User: I want to learn what improves a nanobody against thioredoxin, a small redox protein whose active site carries the Trp-Cys-Gly-Pro-Cys motif. Here are the two chains, each numbered sequentially from its first residue.
Target, thioredoxin: MSEHIVNVTDASFEQDVLKADGPVLVDYWAEWCGPCKMIAPVLDEVARDYQGKLKVCKLNIDENQDTPPKYGVRGIPTLMLFKDGNVEATKVGALSKSQLAAFLDANI
Starting nanobody: EVQLVESGGGLVQTGDSLRLSCAASGSISVGGETAWFRQAPGKQRELVARVKSNGATEYADFAKVRFTISRDTAKQTVYLQMSSLRPEDTAVYYCAVDGIVAAYWGQGTQVTVSS

Predicted starting complex, target first:
């Protein structure tokens, strides 16, 4: 687990994501998801590069089955940006670092 | 747009058979990893069966004898043949497909097995 990424659960989601100070990026993932594994190092880099500007969280959808349906998640990886407890932007699918940075910069 | 539609569920009796189908459309292929999962009321989602991209299959212990996963890449369809159904098989069954840039699953199909 990256020291810059917070694992969140159905139980911790409100406190760690919805009530967080500042923008939060949530990565919905699962162990069986090949594309999720492809973006894991990209997320590690972004979490380091955006330290202080963005909180990066991961939610395992197999272990946390209440939250993904609430936000309409039926594809992974899903990268969902929250600001002040609201969904600001969503992207489904693996991204390059430059694509993820562009997504974040357009929406932070 | 990627769509996965599960079908073939219903209410059946203990000992019956059902064949579930999962139709994939859009830019996704069932030639990669495909799987069936199920979620019973009050339980976490669990793997039922998986076909890896190399064609190898894996089954949960409860499914090894009674269930068969297969796929037809020409029809973009994944199947789960279920036999000797039991009340504990009651669940919503979901099809999942692992594509190149994302994995997806559908809305699920309800299977209810009465005693």
């Amino acid at each position: 687990m990256s020291e810059h990424i917070v694992n969140v659960t159905d139980a911790s989601f409100e406190q760690d994501v919805l009530k967080a100070d500042g923008p939060v990026l949530v990565d919905y993932w699962a162990e069986w998801c090949g594309p999720c594994k492809m973006i894991a190092p990209v997320l590690d880099e972004v979490a380091r590069d955006y330290q202080g500007k963005l909180k990066v969280c991961k939610l395992n959808i197999d272990e946390n089955q209440d939250t993904p349906p609430k936000y309409g998640v039926r594809g992974i990886p899903t990268l969902m940006l929250f600001k002040d407890g609201n969904v600001e932007a969503t992207k489904v699918g693996a991204l390059s670092k430059s694509q993820l940075a562009a997504f974040l910069d357009a929406n932070i | 747009e990627v769509q996965l539609v599960e079908s073939g569920g219903g209410l059946v009796q203990t000992g019956d058979s059902l064949r579930l189908s999962c139709a994939a459309s859009g830019s996704i292929s069932v030639g990669g990893e495909t799987a069936w999962f199920r979620q019973a009321p009050g339980k976490q989602r669990e793997l039922v069966a998986r076909v890896k991209s190399n064609g190898a299959t894996e089954y949960a212990d409860f499914a090894k004898v009674r269930f068969t996963i297969s796929r037809d890449t020409a029809k973009q369809t994944v199947y789960l043949q279920m036999s000797s159904l039991r009340p504990e098989d009651t669940a919503v069954y979901y099809c999942a497909v692992d594509g190149i840039v994302a994995a997806y699953w559908g809305q699920g199909t309800q299977v209810t097995v009465s005693s």
How does the starting design sit?

Expert: Mostly through CDR3 and the framework just after it. In the binder, Val101 and Ala103 make backbone hydrogen bonds with the target's Ala94 and Ile76, and Ala103 also rests against the target's Trp32. Binder Tyr104 packs on Gly75 and Val92. Framework Trp105 covers Trp32, Ile61 and the Val73 to Ile76 stretch, and pairs through its backbone with Arg74, which Gln107 also touches. At the edge, Arg45 forms a salt bridge with Asp62 and reaches Gln65, to which Gln39 hydrogen-bonds. The structures are modelled and every verdict on binding is a computed estimate; nothing here has been measured.

User: The first candidate carries Val101Ile/Ala102Leu/Ala103Val, all in CDR3. In short, what is the expected effect on binding?

Expert: Expected to diminish it, so the start remains the running best. Before the mutations, 101 and 103 hold the backbone bonds to Ala94 and Ile76, while Ala102 lies lightly against Pro35, Ile76, Pro77, Val92 and Gly93. The variant's pose is too uncertain to read new contacts. Possibly three larger side chains at once crowd this tight stretch, but the mutations can't be separated.

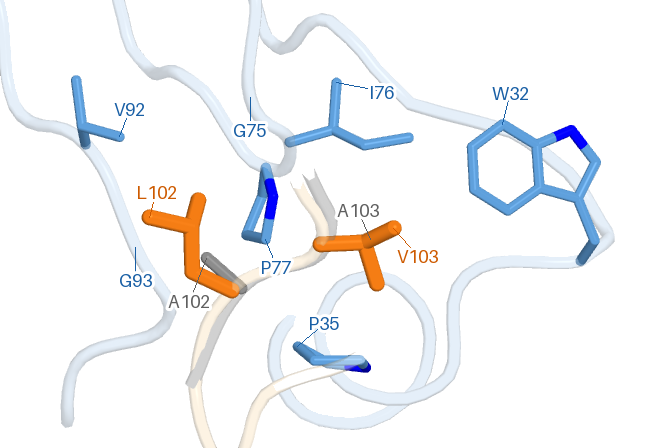
Ala102Leu and Ala103Val near target residues Trp32, Pro35, Ile76 and Val92, with the old side chains in gray, the new in orange and the target in blue. Dashes in these pictures mark polar contacts in a single prediction; the description keeps to bonds found in a majority of the models.

User: Would Glu33Pro/Val101Phe/Ala103Pro, one mutation in CDR1 and two in CDR3, be considered affinity-maturing?

Expert: No, the prediction is a large loss of affinity, and the start stays in place. Glu33 has no steady contact to lose, whereas 101 and 103 both carry backbone bonds to the target. The model can't place this variant reliably either. Proline lacks the backbone N–H of other residues, so at 103 it may disrupt the pairing with Ile76; that is an inference, and Phe101 could share the blame.

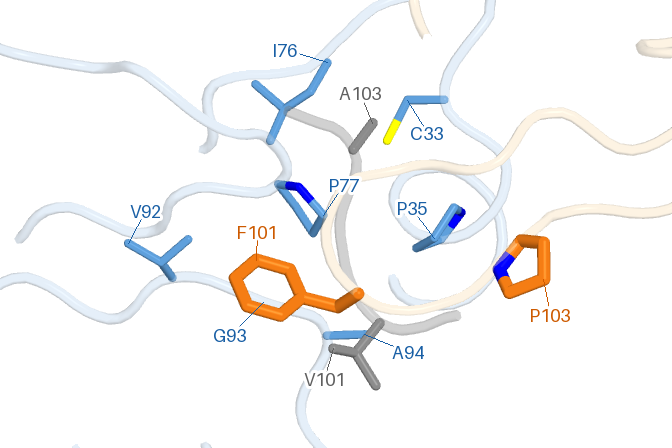
Val101Phe and Ala103Pro near target residues Pro35, Ile76, Gly93 and Ala94.

User: Next, Ile100Pro/Ala103Val in CDR3. How does this candidate bind compared with the running best?

Expert: It is predicted to bind more tightly, and becomes the running best with Pro100 and Val103. Residue 100 touches Pro35 lightly before and after, losing only a slight contact with Met38. Val103 keeps both the Trp32 packing and the Ile76 backbone bond. Elsewhere, Val101 now packs on Gly93, while Arg45 loses its packing on Gln65 and Tyr104 its packing on Gly75. Valine's larger nonpolar surface probably suits Trp32 better than alanine's, though Pro100 may contribute too.

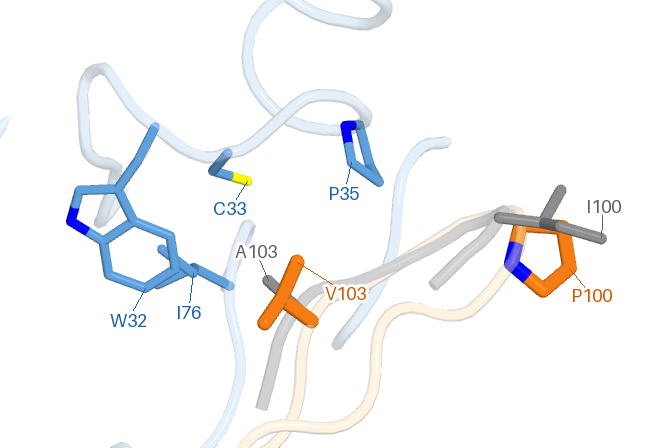
Ile100Pro and Ala103Val near target residues Trp32, Cys33, Pro35 and Ile76.

User: For Gly99Leu/Val101Asn/Val103Arg, again in CDR3, which way does binding move?

Expert: Downward, by prediction, so the mutations are dropped. Leu99 touches Pro35 no more than Gly99 does. Asn101 keeps the backbone bond to Ala94 but loses valine's packing on Gly93 and Ala94. Arg103 still meets Trp32 and Ile76, and Tyr104 regains Gly75. A likely cost is putting polar or charged side chains where nonpolar ones sat, though no single mutation is isolated.

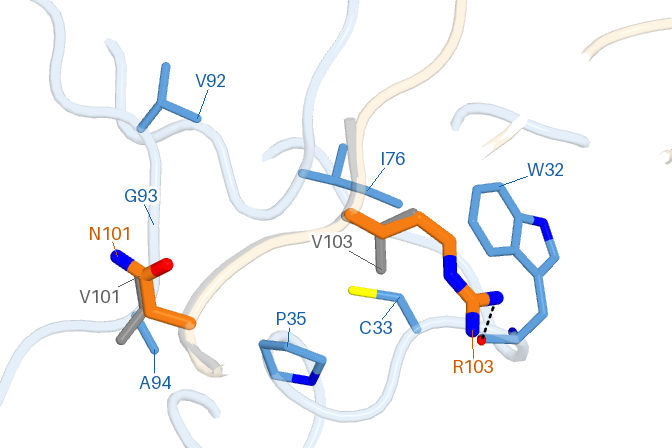
Val101Asn and Val103Arg near target residues Trp32, Ile76, Gly93 and Ala94.

User: Is the binder improved by Val101Tyr/Tyr104Trp, at two CDR3 contact positions?

Expert: It appears not; predicted binding stays about the same, and the running best is kept. Tyr101 retains the backbone bond to Ala94 but gives up the packing on Gly93 and Ala94. Trp104 holds Val92 and adds Gly75, while Gln39 packs on Gln65. These gains and losses may cancel, which would fit one large aromatic replacing another at 104.

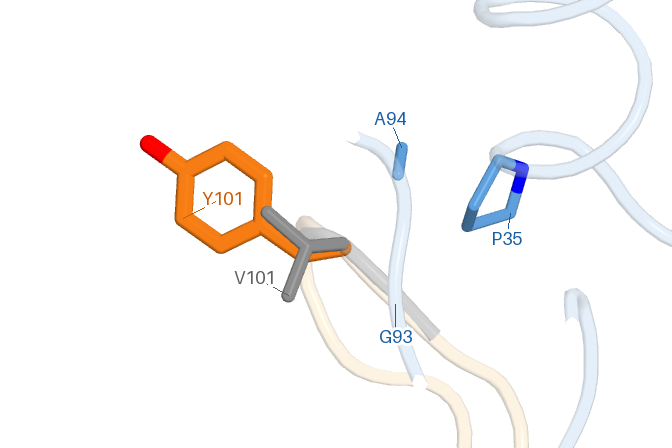
Val101Tyr near target residues Pro35, Gly93 and Ala94.

User: Then Ala102Arg/Tyr104Phe, also in CDR3. What is the expected effect, briefly?

Expert: Expected to diminish binding greatly, so neither mutation is carried forward. Arg102 makes only the same light contacts as Ala102, with Pro35, Ile76, Pro77, Val92 and Gly93. Phe104 shifts from Val92 to Gly75, and Val101 loses Gly93. A positive charge fits poorly among such nonpolar neighbours, which may explain much of the drop, but Phe104 came with it.

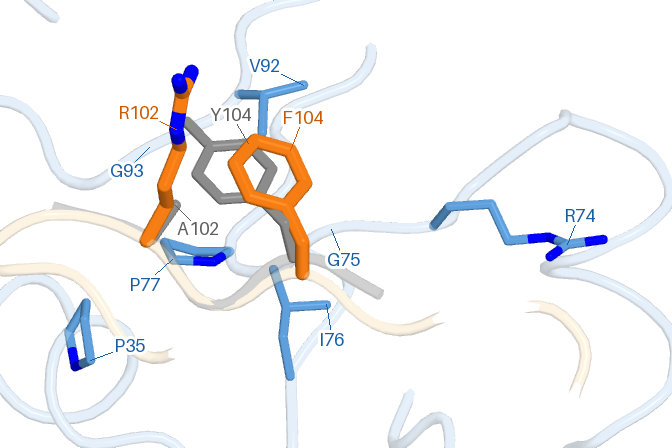
Ala102Arg and Tyr104Phe near target residues Pro35, Gly75, Ile76, Val92 and Gly93.

User: Would Gly99Ile/Val101Phe/Val103Leu, all nonpolar replacements in CDR3, mature affinity?

Expert: No, affinity is predicted to erode, and the running best is unchanged. Ile99 loses the light touch on Pro35. Phe101 keeps its backbone bond to Ala94 but not the packing on Gly93 and Ala94. Leu103 preserves both contacts of Val103, and Gln39 and Tyr104 gain packing on Gln65 and Gly75. Perhaps the added bulk fits poorly, since greasiness alone brings no benefit here; which residue matters most is unclear.

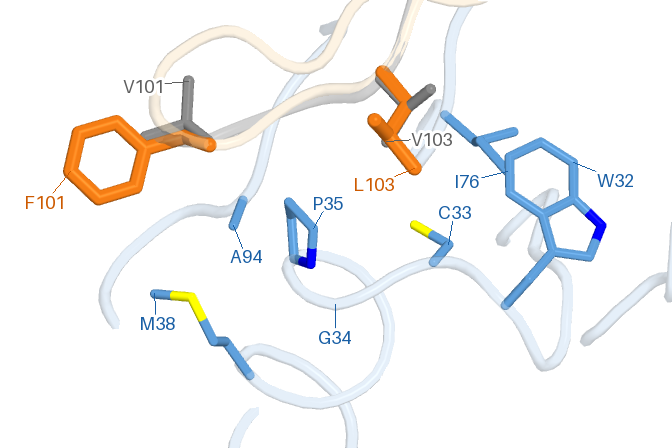
Val101Phe and Val103Leu near target residues Trp32, Pro35, Ile76 and Ala94.

User: Describe Glu33Arg/Pro100Ile/Val103Ala against the running best. It alters CDR1 and puts the starting residues back at 100 and 103.

Expert: It is modelled as the weaker binder, so Pro100 and Val103 stay. Arg33 gains a light touch on Trp32 and Gly34, where Glu33 had no steady contact. Ile100 still brushes Pro35 but not Met38. Ala103 keeps the Trp32 and Ile76 contacts, and Tyr104 regains Gly75. The smaller nonpolar surface at 103 is a plausible cause, though the new charge at 33 can't be excluded.

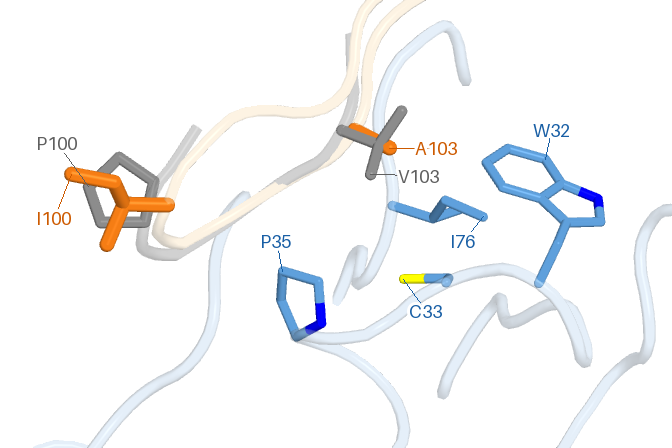
Pro100Ile and Val103Ala near target residues Trp32, Cys33, Pro35 and Ile76.

User: Take Thr34Val in CDR1 with Gly99Thr in CDR3. What direction does binding take?

Expert: Upward, by prediction, and the running best now includes Val34 and Thr99. The contacts don't explain it: residue 34 has no steady contact before or after, and residue 99 only brushes Pro35 in both cases. Val101 even loses its packing on Gly93, though it keeps the backbone bond to Ala94. The credit belongs to the pair, not to either mutation.

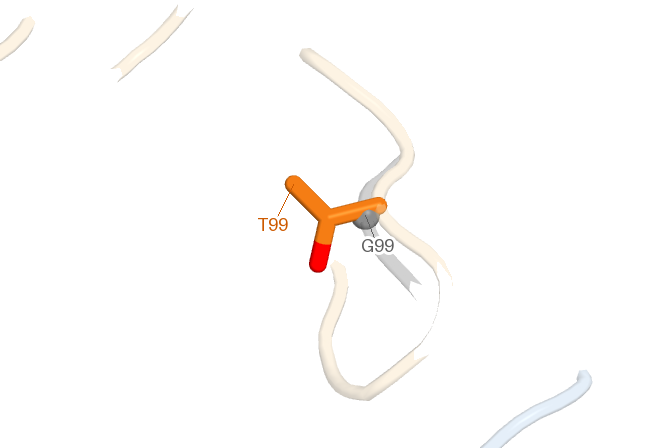
Gly99Thr in CDR3, with no target residue close enough to be drawn.

User: Is this new running best improved by Val101Asn/Val103Ala in CDR3?

Expert: It appears not; predicted binding worsens, and the mutations are set aside. Asn101 looks good on paper: it keeps the backbone bond to Ala94, packs on Gly93 and adds a hydrogen bond from its side chain to Ala94's backbone. Ala103 still meets Trp32 and Ile76, but with a smaller side chain. That lost nonpolar surface may outweigh the extra polar bond, although the two effects aren't separated.

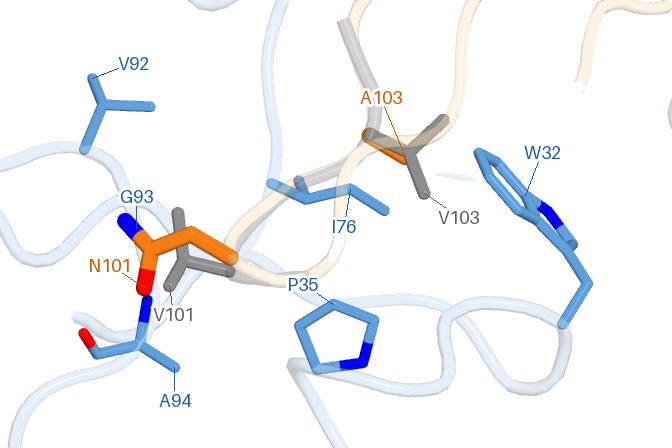
Val101Asn and Val103Ala near target residues Trp32, Ile76, Gly93 and Ala94.

User: For Val101Asn/Val103Tyr/Tyr104Gly, three neighbours in CDR3, what is the expected effect?

Expert: Expected to diminish binding greatly, so the running best stands. Asn101 and Tyr103 retain the listed contacts of the valines they replace, including the backbone bonds to Ala94 and Ile76. The clear change is at 104, where tyrosine's packing on Val92 gives way to glycine's faint touch on Arg74 and Gly75. Losing that whole aromatic side chain is the likeliest cause, though not an isolated one.

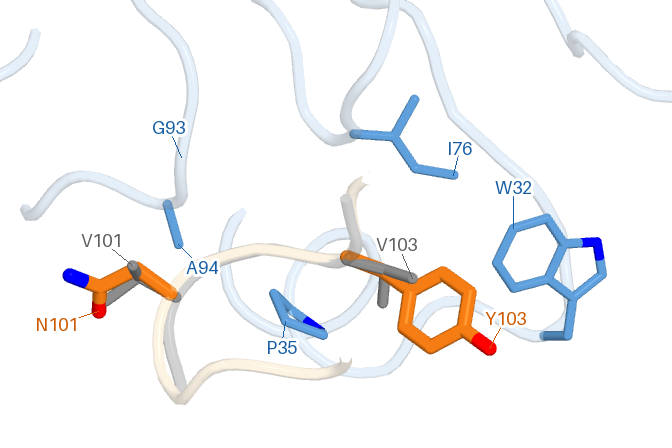
Val101Asn and Val103Tyr near target residues Trp32, Ile76, Gly93 and Ala94.

User: Would Ile28Val/Val101Thr count as affinity-maturing? One is in CDR1, the other in CDR3.

Expert: No, affinity is predicted to stay about flat, and neither mutation is adopted. Residue 28 has no steady contact either way, and Thr101 keeps the backbone bond to Ala94. Both swaps are modest in size, which fits the small effect.

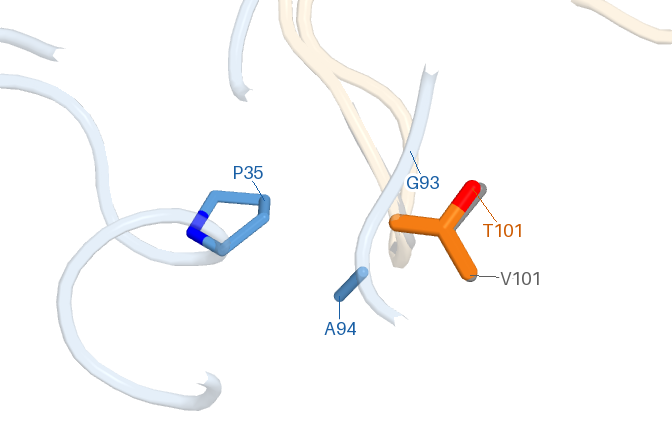
Val101Thr near target residues Pro35, Gly93 and Ala94.

User: And how does Gly55Asp/Val101Thr bind next to the running best? This one pairs CDR2 with CDR3.

Expert: Just about as the running best does, by prediction, so nothing is carried forward. Asp55 makes no steady contact, as was true of Gly55, and Thr101 again keeps its backbone bond to Ala94. A charge at 55 probably matters little because it meets nothing on the target.

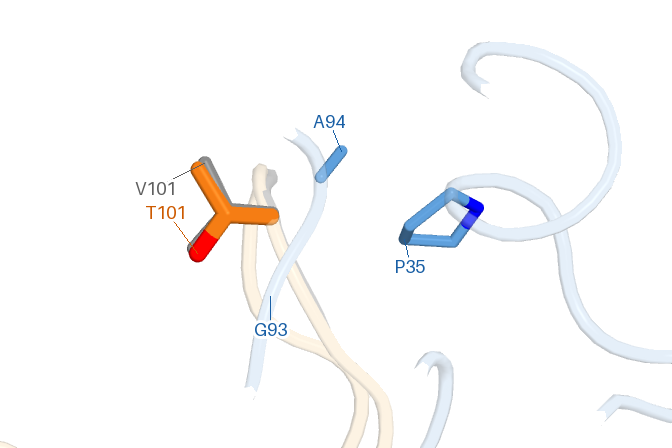
Val101Thr, here made alongside Gly55Asp, near target residues Pro35, Gly93 and Ala94.

User: Which way does binding go for Val101Ile/Ala102Trp/Tyr104Asp in CDR3?

Expert: Sharply downward, by prediction, and the running best stays. At stake are the 101 backbone bond to Ala94, Ala102's light contacts around Ile76 and Gly93, and Tyr104's packing on Val92. No trustworthy pose emerges, so their fate can't be read. Replacing an aromatic with a negative charge beside Val92 is a likely problem, and the very large Trp102 may be another.

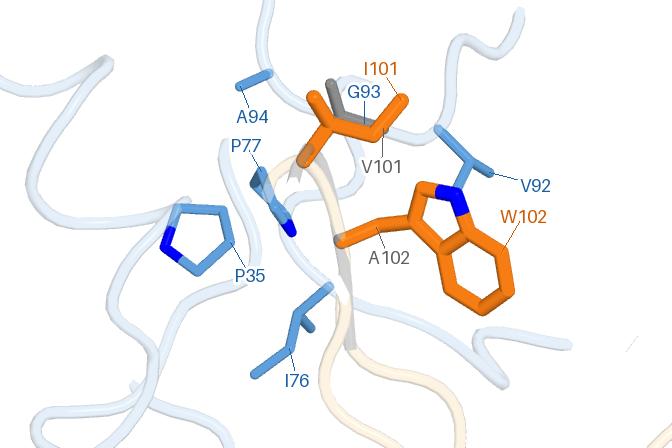
Val101Ile and Ala102Trp near target residues Pro35, Ile76, Val92, Gly93 and Ala94.

User: Is the binder improved by Ala102Val/Tyr104Phe, both in CDR3?

Expert: It appears not; binding is predicted to worsen, and both mutations are left out. Val102 turns a light touch into real packing on Gly75, Ile76 and Gly93. Phe104, however, only grazes Arg74, Gly75 and Val92, where Tyr104 packs on Val92. The weaker hold at 104 may cost more than 102 gains, but the pair can't be split.

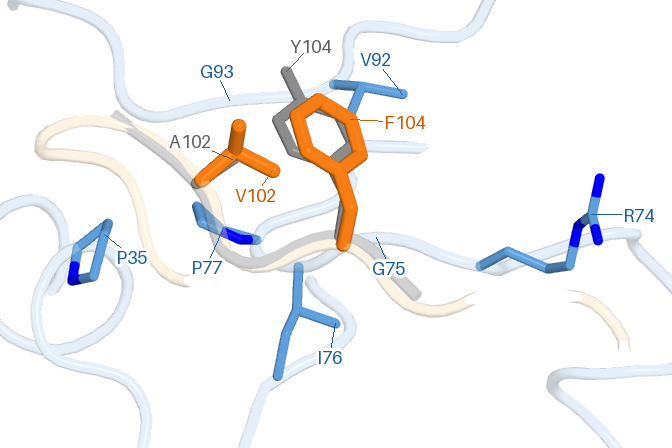
Ala102Val and Tyr104Phe near target residues Gly75, Ile76, Val92 and Gly93.

User: What is the expected effect of Val103Asp/Tyr104Asp, side by side in CDR3?

Expert: Expected to diminish binding greatly, so the running best is untouched. Val103 packs on Trp32 and bonds through its backbone to Ile76, while Tyr104 covers Val92. The model gives no dependable placement for the double aspartate. Two negative charges in place of two largely nonpolar contacts offer a simple likely reason.

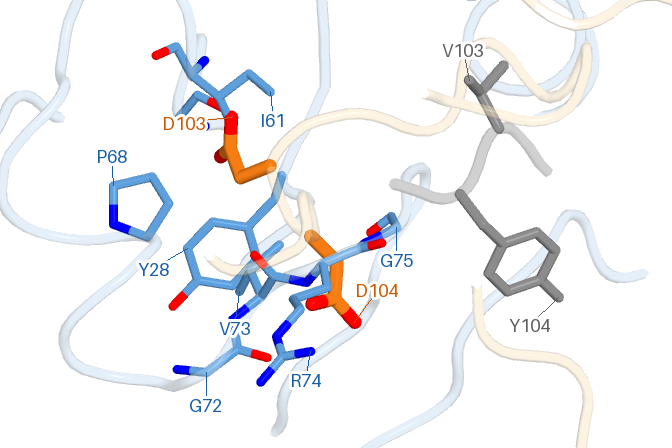
Val103Asp and Tyr104Asp laid onto the earlier design's pose, near target residues Ile61, Val73, Arg74 and Gly75.

User: Would Ala102Ile/Tyr104His in CDR3 mature affinity?

Expert: No, it is predicted to erode affinity, and the running best holds. Ile102 packs firmly on Gly75, Ile76, Val92 and Gly93, and framework Phe37 and Trp105 both gain Trp32. Yet His104 loses Val92 and only brushes Arg74 and Gly75. The smaller, more polar ring may be a poor substitute for tyrosine, though Ile102 could also contribute to the loss.

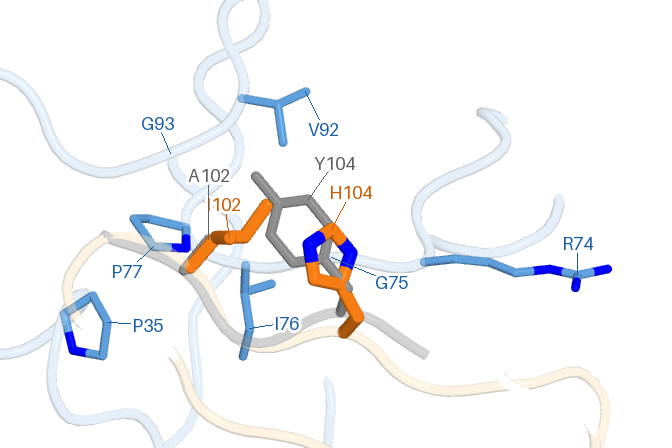
Ala102Ile and Tyr104His near target residues Gly75, Ile76, Val92 and Gly93.

User: Now Asn54Asp/Asp98Phe/Val101Thr, one in CDR2 and two in CDR3. How does it compare with the running best?

Expert: It is predicted to bind more tightly and becomes the running best. Residue 54 has no steady contact before or after, and Thr101 keeps the backbone bond to Ala94. The visible gain is at 98: Asp98 touches nothing steadily, whereas Phe98 packs on Trp32. Aromatic packing in place of an idle charge is the likeliest reason, especially as Val101Thr changes little in two other combinations, but Phe98 isn't tested alone.

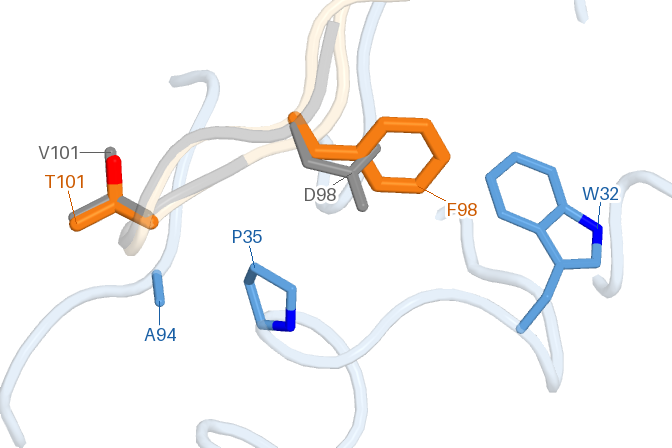
Asp98Phe and Val101Thr near target residues Trp32, Pro35 and Ala94.

User: Where does that leave the design overall?

Expert: This last candidate is the overall best, predicted to bind far better than the start, with moderate confidence in its modelled interface. It holds Trp32 with Phe98 and Val103, Val92 with Tyr104, and the Ile61 and Val73 to Ile76 region with Trp105. Backbone bonds link 101, 103 and 105 to Ala94, Ile76 and Arg74, and Gln39 still bonds to Gln65. Arg45's salt bridge to Asp62 is no longer among the main contacts.
Final nanobody: EVQLVESGGGLVQTGDSLRLSCAASGSISVGGEVAWFRQAPGKQRELVARVKSDGATEYADFAKVRFTISRDTAKQTVYLQMSSLRPEDTAVYYCAVFTPTAVYWGQGTQVTVSS

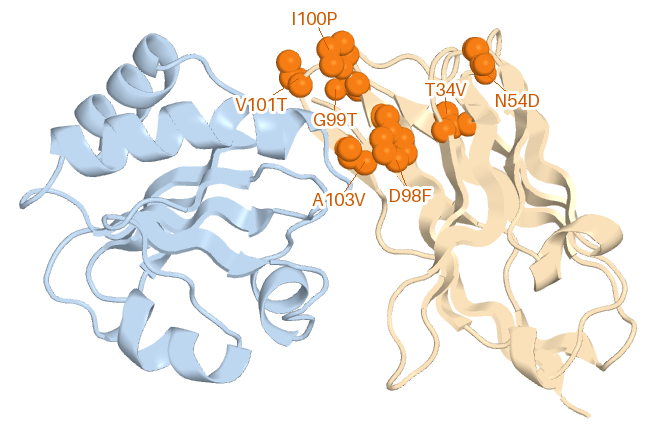
The whole final complex, with the target in pale blue, the binder in pale orange and the side chains that differ from the start as orange spheres.

User: So what does this target want from a binder?

Expert: The predictions favor a mostly nonpolar CDR3 lying along Trp32, Ile76, Val92 and Ala94, with its backbone bonds intact. At 103, valine is the best-supported choice; combinations with alanine, leucine, tyrosine, arginine, aspartate or proline there all do worse. At 104, keep a large aromatic: tyrosine serves well and tryptophan is tolerated in one pairing, while candidates with phenylalanine, histidine, glycine or aspartate lose ground. At 98, an aromatic that reaches Trp32 looks valuable.

Position 101 works mainly through its backbone, so threonine passes as well as valine, while asparagine appears only in weaker candidates, even when it gains a bond. At 102, small alanine is the safe choice, since every larger replacement comes in a losing combination, though never alone. Pro100 and the Val34 and Thr99 pair are worth keeping, with their individual shares unknown. Trp105 is never varied, but its broad contacts argue for leaving it alone. Above all, the predictions advise against charges at 102 to 104, and against judging a mutation by its contact gains alone.